Antibody recognition of a Pseudoalteromonas helix-turn-helix regulator

An isoleucine projects from a helix of the target, a helix-turn-helix transcriptional regulator from Pseudoalteromonas. This greasy side chain sits a turn from two acidic residues, in a site that also holds two arginines. The binder is an antibody Fv, numbered sequentially along each chain. All structures and binding outcomes here are computer predictions, not measurements.

Target sequence: MDKLLTADELAIFLRTSRAQIYNTINKGGDGVDIPQSIKLGRRRLWPRCAIDQWVEHKLSEMKDKTPEEVIITAEKTINRI

Starting binder: VH: EVQLVESGGGLVQPGGSLRLSCAASGFTLDNGIYHWVRQAPGKGLEWVGWISANLDATDYADSVKGRFTISADTSKNTAYLQMNSLRAEDTAVYYCARQEDLVLYWGQGTLVTVSS VL: DIQMTQSPSSLSASVGDRVTITCRASQDVYSDLAWYQQKPGKAPKLLIYSASTLRSGVPSRFSGSGSGTDFTLTISSLQPEDFATYYCQQNYDSRLTFGQGTKVEIK

Predicted starting complex, target first:
């Protein structure tokens, strides 16, 4: 059985806030800028497999870049946090 | 419906120990953040700490860090607050509360009295 | 930690009065602010979350407003059952903090 994280738990995991998670969802970034959620009734939850897949996808994007592009991407990620 | 029931409160001497339980029903403890919040007689609410089973993580207020430990047994759907080296200022009603999506669901509380 | 300061600490009011309670956060908590009502011997009862969203089953005379650092709870026409202590609470940070409480008493 896959673990299901709440928005509050996801915020801690990603070192962001619940406000930022919902802002991202409202802008259509679910599954892109944050891991893909599912809905179970009124609850929005994040399966651990979706989080892991999202992390792996972000890592693969970095491998396709030159060393300079990797440094620029890392700086943008750090500055976003 | 979501319910949380605290138990294990009582009278204990300073320097003693006590373990509180928070039994959950209507949901499983395997997700969500579970807080302990206390209220001394006639005083306001004070956050004590939280646990997330999913994250395998805890955090504590500075006033209790090193003395209190929060744990969970998901097979029993129960969270625990182990309180060691108790002091008079730890006398309070202890609530557990589940946080999901900006909403806290509170138990009824259990009274801990630390007195000679 | 984020400090929450409520004002006033207590107030006296009559049934039918409009009551206003304020809460100030020591830093931006956006809209991650809840209001609770507590009666003696009972757990806190959630009235409002996300600064202004009324919880299901809470009377419409309760309302919340504000964002950032300054928040207000308003009771438009005080009823006998509304005499209680009210707390604000931020959950922007996982280390929750509460205002010191506002006791609303019968005049």
């Amino acid at each position: 059985m896959d673990k299901l994280l709440t928005a509050d738990e996801l915020a801690i995991f990603l070192r962001t806030s619940r406000a930022q998670i919902y802002n991202t969802i409202n802008k259509g970034g679910d599954g892109v800028d944050i891991p893909q959620s599912i809905k179970l009734g009124r609850r929005r939850l994040w399966p651990r497999c979706a989080i892991d897949q999202w992390v792996e996808h972000k890592l693969s994007e970095m491998k396709d870049k030159t060393p300079e592009e990797v440094i620029i991407t890392a700086e943008k990620t750090i500055n976003r946090i | 419906e979501v319910q949380l029931v605290e138990s294990g409160g009582g009278l204990v001497q300073p320097g003693g120990s006590l373990r509180l339980s928070c039994a959950a029903s209507g949901f499983t403890l395997d997700n969500g953040i579970y807080h302990w919040v206390r209220q001394a007689p006639g005083k306001g609410l004070e956050w004590v700490g939280w646990i997330s089973a999913n994250l395998d993580a805890t955090d504590y207020a500075d006033s209790v860090k090193g003395r209190f430990t929060i744990s969970a047994d998901t097979s029993k759907n129960t969270a625990y607050l182990q309180m060691n080296s108790l002091r008079a200022e730890d006398t309070a009603v202890y609530y557990c509360a589940r946080q999901e999506d900006l909403v806290l669901y509170w138990g009824q509380g259990t009274l801990v009295t630390v007195s000679s | 930690d984020i400090q929450m300061t409520q004002s006033p600490s207590s107030l006296s009011a009559s049934v039918g009065d409009r009551v206003t309670i304020t809460c100030r956060a020591s830093q931006d908590v956006y809209s991650d602010l809840a209001w609770y009502q507590q009666k003696p011997g009972k757990a806190p009862k959630l009235l409002i979350y996300s600064a202004s969203t009324l919880r299901s089953g809470v009377p419409s005379r309760f309302s919340g407003s504000g964002s950032g650092t300054d928040f207000t709870l308003t009771i438009s026409s005080l009823q006998p059952e509304d005499f209680a202590t009210y707390y604000c609470q931020q959950n922007y940070d996982s280390r929750l903090t509460f205002g010191q409480g506002t006791k609303v008493e019968i005049k």

In round 1, the swaps are D to F at heavy position 101, L to K at heavy 102 and Y to M at light 92. Heavy D101 forms a salt bridge with target R18 and hydrogen-bonds to target D8 and Y22, heavy L102 rests on R18, and light Y92 on target S17. By the model's reckoning, the variant binds more weakly than the start. It has no reliable placement, but removing an acid and adding a lysine beside R18 plausibly creates repulsion.

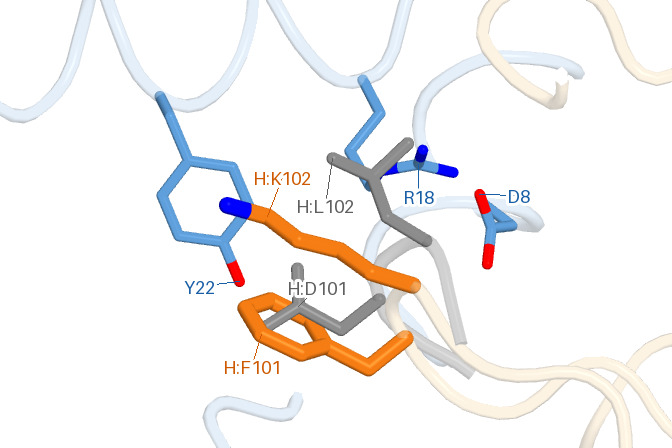
Heavy D to F at 101 and L to K at 102, with old side chains gray, new ones orange and target D8, R18 and Y22 blue. Here and below, any dashes link polar atoms that lie close in one sampled model; some don't hold up in repeat predictions, and the text doesn't count them.

Round 2 changes heavy L to Y at position 55, R to Y at 98 and D to R at 101. L55 lies against target E9, I12 and F13, R98 is near target R43, and D101 pairs with target R18. The prediction: likely a far poorer binder than the running best. Its geometry is uncertain, though charge reversal beside R18 may contribute.

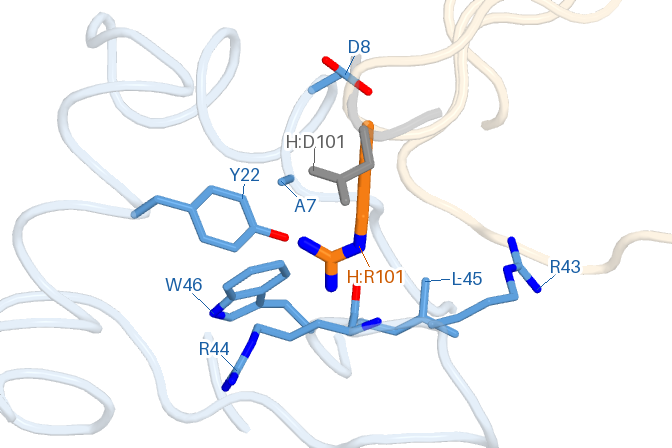
Heavy D to R at 101, overlaid on the earlier pose near target D8, Y22 and R43.

Round 3 swaps E to P at heavy position 100 and Y to R at light 92. The glutamate touches target T6 and pairs with target R43, while the tyrosine meets target S17. Think of this as a predicted downgrade to binding. No dependable contacts emerge, but proline cannot make the salt bridge and may bend the third heavy loop.

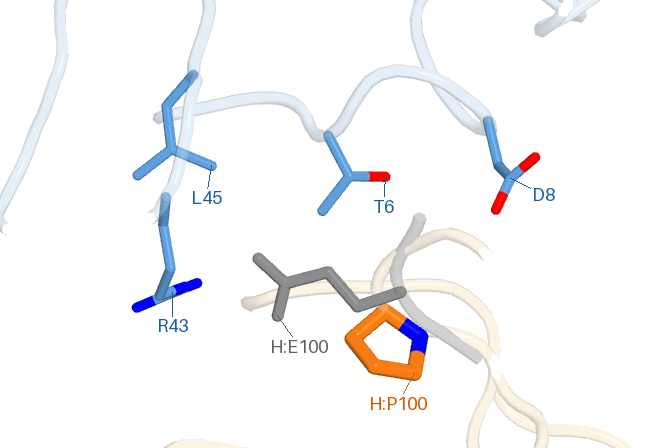
Heavy E to P at 100, with target T6, D8 and R43.

Round 4 alters the first heavy loop, N to D at position 31 and I to L at 33. N31 hydrogen-bonds to target R43, and I33 touches target D8. The swaps are predicted to strengthen binding, and both enter the running best. D31 forms a salt bridge with R43 and takes over contact with target T6 from heavy E100. L33 reaches target I12 as well as D8, and light N91 gains a backbone hydrogen bond with target R18. Better charge pairing and fuller cover of I12 may both help.

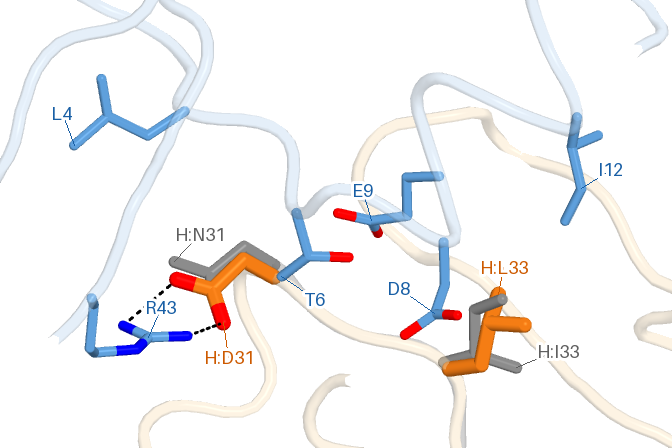
Heavy N to D at 31 and I to L at 33, with target T6, D8, I12 and R43.

Round 5 tries L to M at heavy position 33, N to Y at heavy 54 and Y to F at light 92. L33 covers target D8 and I12, and Y92 touches target S17 and A19. N54 hydrogen-bonds to target E9 and the backbone of target L4. The modelled interaction loses much strength against the running best. The variant cannot be placed securely, but tyrosine probably cannot reproduce the asparagine's compact bonding.

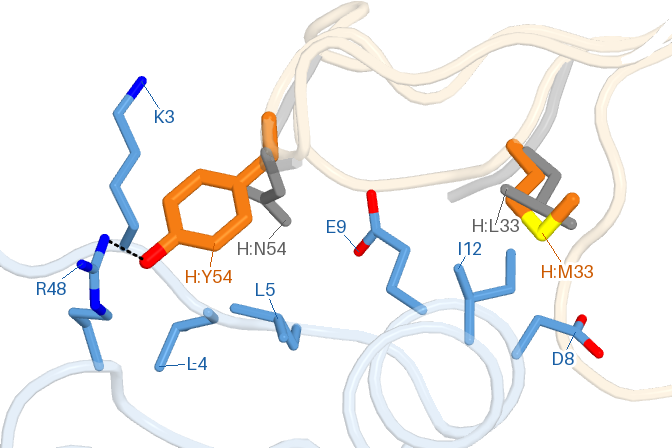
Heavy N to Y at 54 and L to M at 33, with target L4, D8, E9 and I12.

Round 6 pairs L to P at heavy position 33 with Y to F at light 92, replacing the residues over target D8 and I12 and over target S17 and A19. By the model's reckoning, this is a far weaker binder than the running best. With no trustworthy structure, loop distortion by proline and loss of the tyrosine hydroxyl both remain possible causes.

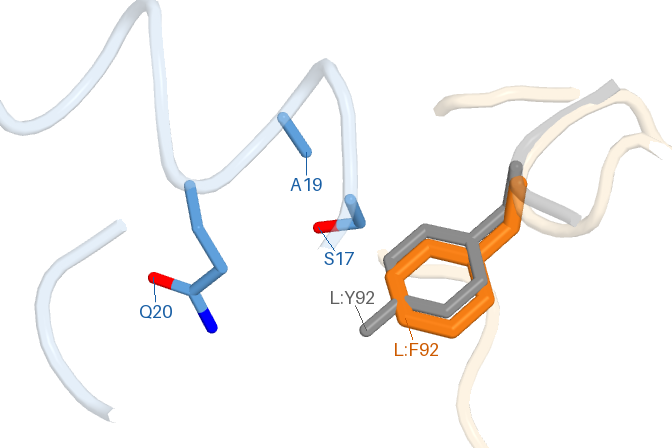
Light Y to F at 92, overlaid on the earlier pose near target S17, A19 and Q20.

Round 7 changes heavy L to Y at position 33, over target D8 and I12, and heavy D to Y at 101, which bonds to target D8, R18 and Y22. The computed verdict: likely a much poorer binder than the running best. The new contacts are unresolved, but two large rings may crowd the interface.

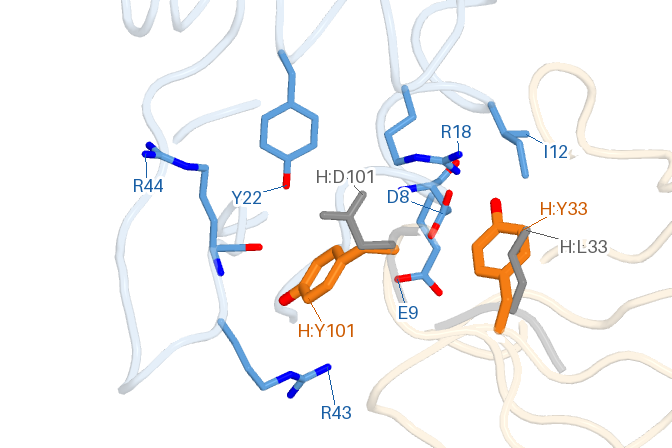
Heavy D to Y at 101 and L to Y at 33, overlaid on the earlier pose near target D8, I12, R18 and Y22.

Round 8 swaps D to M at heavy position 101, L to Q at heavy 102 and N to Y at light 91. All three old residues contact target R18. Think of the set as a large downgrade to predicted binding. No arrangement is convincing, perhaps because R18 loses a charge partner, a nonpolar support and a hydrogen-bonding side chain at once.

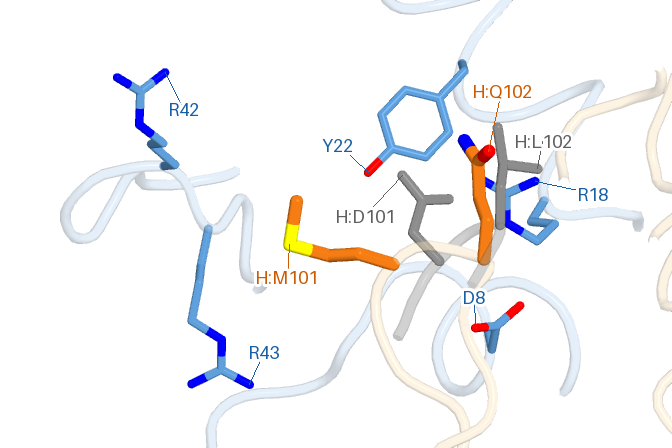
Heavy D to M at 101 and L to Q at 102, with target D8, R18 and Y22.

Round 9 changes the second heavy loop, A to H at position 53 and N to Y at 54. A53 has no lasting contact, whereas N54 engages target L4, L5 and E9. The swaps greatly weaken computed binding. H53 still has no steady partner, and Y54 leans on target K3, L5 and R48 without the old hydrogen bonds. Packing seems a poor substitute for those directional contacts.

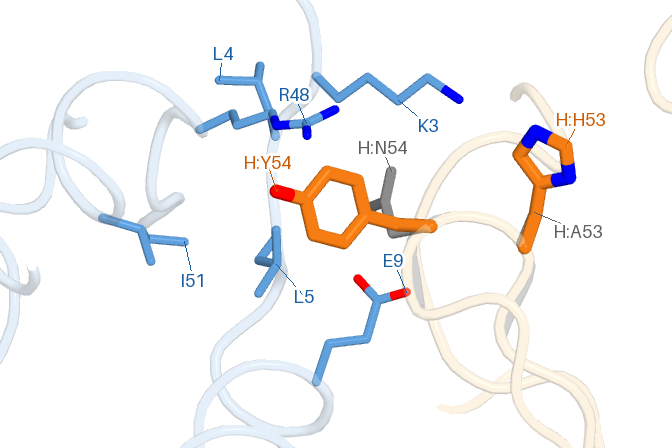
Heavy N to Y at 54 and A to H at 53, with target K3, L4, L5, E9 and R48.

Round 10 tries W to E at heavy position 50, Y to D at light 30 and S to A at light 94. W50 and S94 touch target I12, and Y30 touches target A19. The predicted interaction loses a great deal of strength against the running best. Its shape is unsettled, but a carboxylate probably suits the isoleucine less than a broad aromatic ring does.

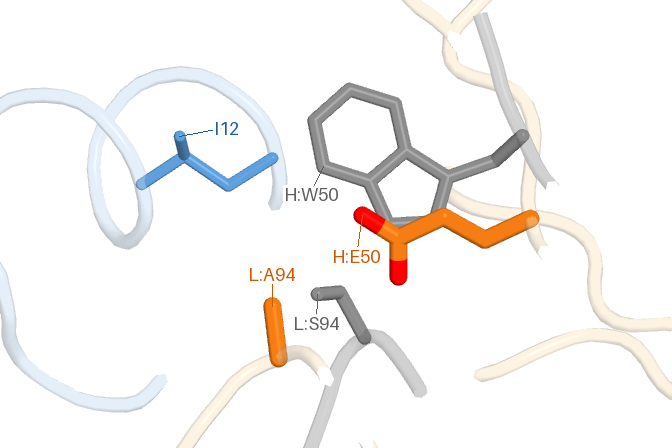
Heavy W to E at 50 and light S to A at 94, with target I12.

Round 11 swaps heavy G to K at position 32, S to Y at 52 and N to S at 54. Each old residue hydrogen-bonds to target E9, the glycine through its backbone. By the model's reckoning, the variant binds far more weakly than the running best. Its contacts cannot be assigned, although dismantling the polar cradle around E9 is a reasonable explanation.

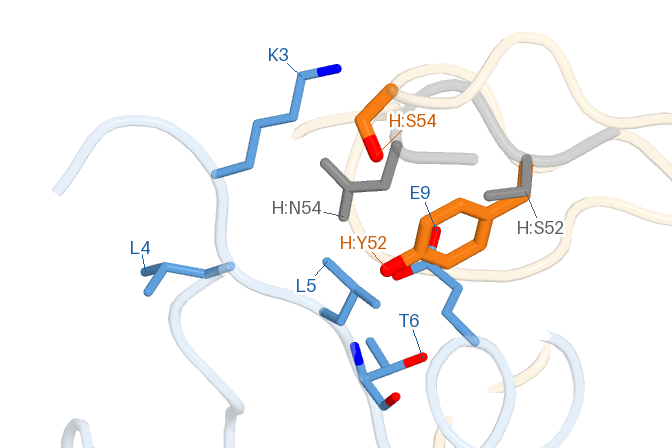
Heavy N to S at 54 and S to Y at 52, overlaid on the earlier pose near target L4, L5 and E9.

Round 12 combines A to V at heavy position 53, D to G at heavy 101 and D to E at light 32. The alanine has no steady partner, and both aspartates form salt bridges with target R18. The prediction: likely on par with the running best, so the swaps are not kept. V53 grazes target K3, G101 retains only a backbone hydrogen bond to target D8, and heavy E100 regains target T6. Light E32 still pairs with R18, which may make the acid at heavy 101 dispensable here.

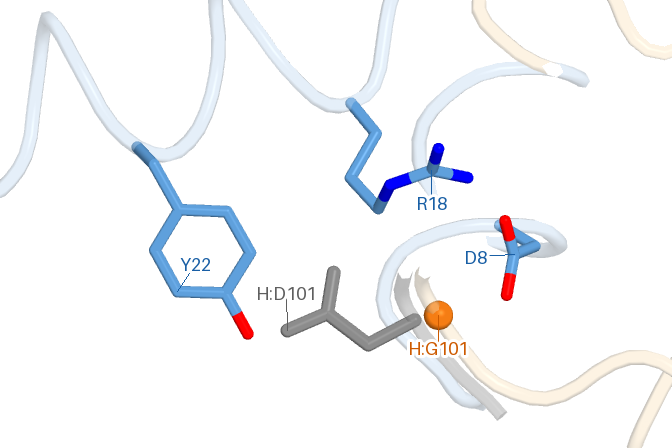
Heavy D to G at 101, with target D8, R18 and Y22.

Round 13 changes heavy L to D at position 55, against target E9, I12 and F13, and heavy D to F at 101, against target D8, R18 and Y22. Think of this as a steep downgrade in modelled binding. The complex is poorly defined, but an acid at 55 would probably repel E9 and leave the hydrophobic pair uncovered.

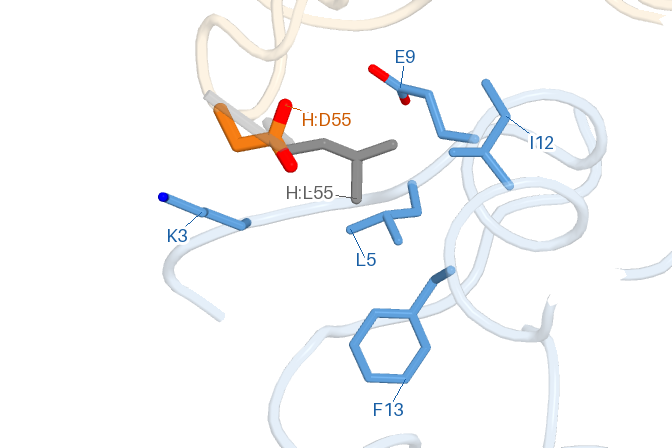
Heavy L to D at 55, overlaid on the earlier pose near target E9, I12 and F13.

Round 14 tries Q to K at heavy position 99, Y to S at light 30 and S to P at light 94. Q99 hydrogen-bonds to target D8, Y30 rests on target A19, and S94 on target I12. The swaps strengthen predicted binding, and all three join the running best. K99 forms a salt bridge with D8, P94 keeps contact with I12, and S30 only brushes A19. The new ion pair and the less polar proline may outweigh the losses elsewhere: backbone hydrogen bonds from heavy D101 to D8 and from light N91 to target R18, and the light D32 salt bridge to R18.

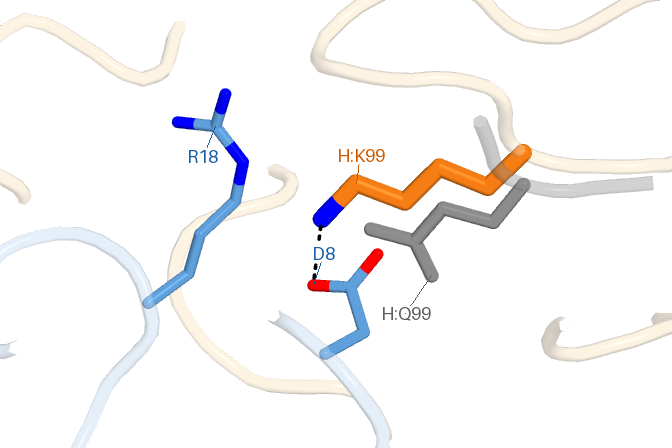
Heavy Q to K at 99, with target D8 and R18.

Round 15 swaps D to G at heavy position 101, the charge partner of target R18, and Y to D at light 92, which covers target S17 and A19. The computed interaction loses much strength against the running best. G101 makes no steady contact, and D92 hydrogen-bonds to the A19 backbone. Contacts of the first heavy loop shift: T28 and L29 reach target R43 and L45, while D31 loses its salt bridge and G32 its bond to target E9. Glycine may cost more than in round 12 because light 32 no longer pairs with R18, though losing the tyrosine could also be responsible.

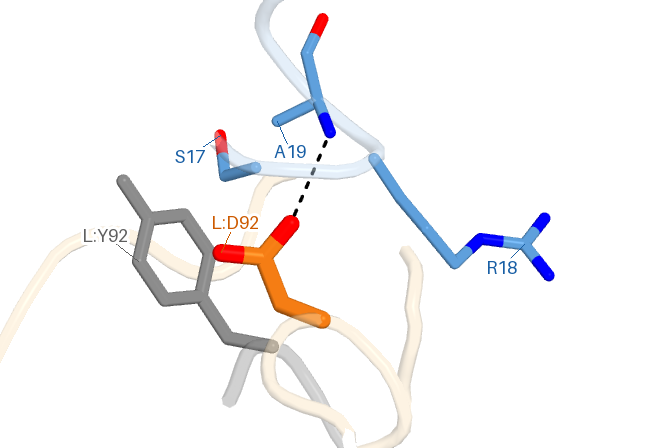
Light Y to D at 92, with target S17, R18 and A19.

Round 16 changes E to D at heavy position 100 and D to E at light 32. E100 pairs with target R43, and D32 just grazes target A19. By the model's reckoning, the variant is a far weaker binder than the running best. Yet D100 keeps the salt bridge, E32 adds one to target R18, and heavy D101 gains a backbone hydrogen bond there. The contacts do not explain the loss.

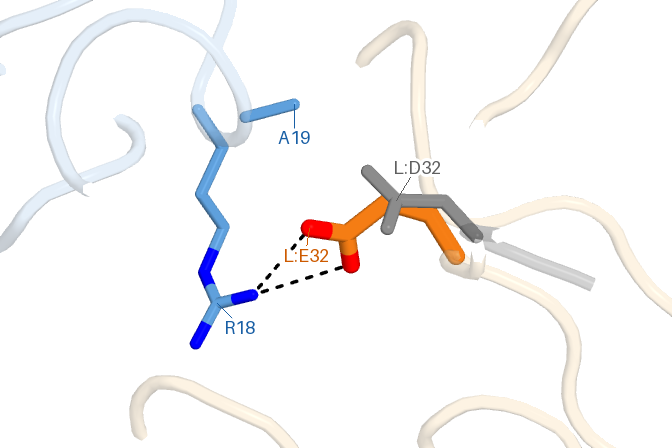
Light D to E at 32, with target R18 and A19.

The best design is that of round 14, carrying heavy D31, L33 and K99 with light S30 and P94. It is predicted to bind far better than the start, with moderate confidence in the modelled interface.

Final binder: VH: EVQLVESGGGLVQPGGSLRLSCAASGFTLDDGLYHWVRQAPGKGLEWVGWISANLDATDYADSVKGRFTISADTSKNTAYLQMNSLRAEDTAVYYCARKEDLVLYWGQGTLVTVSS VL: DIQMTQSPSSLSASVGDRVTITCRASQDVSSDLAWYQQKPGKAPKLLIYSASTLRSGVPSRFSGSGSGTDFTLTISSLQPEDFATYYCQQNYDPRLTFGQGTKVEIK

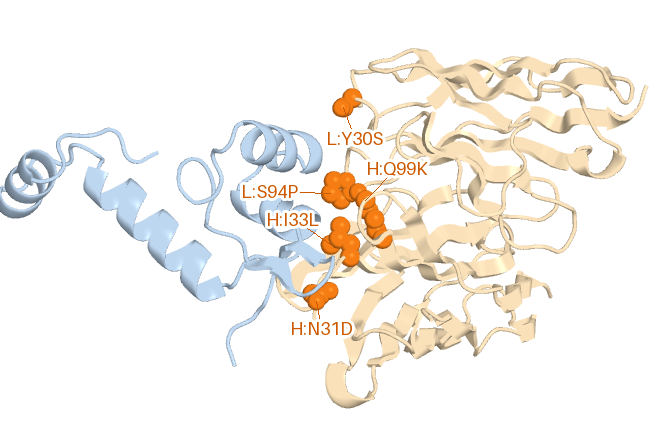
The final complex, with the target pale blue, the binder pale orange and side chains that differ from the start as orange spheres.

The predictions favor a binder that surrounds target I12 with nonpolar side chains and answers the charges nearby. Heavy L33, W50 and L55 and light P94 supply the cover, while light Y92 lies over target S17 and A19. Compact hydrogen-bond donors, heavy G32, S52 and N54, hold target E9. A lysine at heavy 99 meets target D8, an aspartate at heavy 31 and a glutamate at heavy 100 meet target R43, and target R18 takes heavy L102 and an acid, from heavy 101 or perhaps light 32. The predictions disfavor acids at heavy 50 and 55, aromatic rings at heavy 33, 52, 54 and 101, and positive charge beside R18. Because every swap comes with others, these preferences are inferences, and even a variant that conserves charge and adds a salt bridge can lose predicted affinity.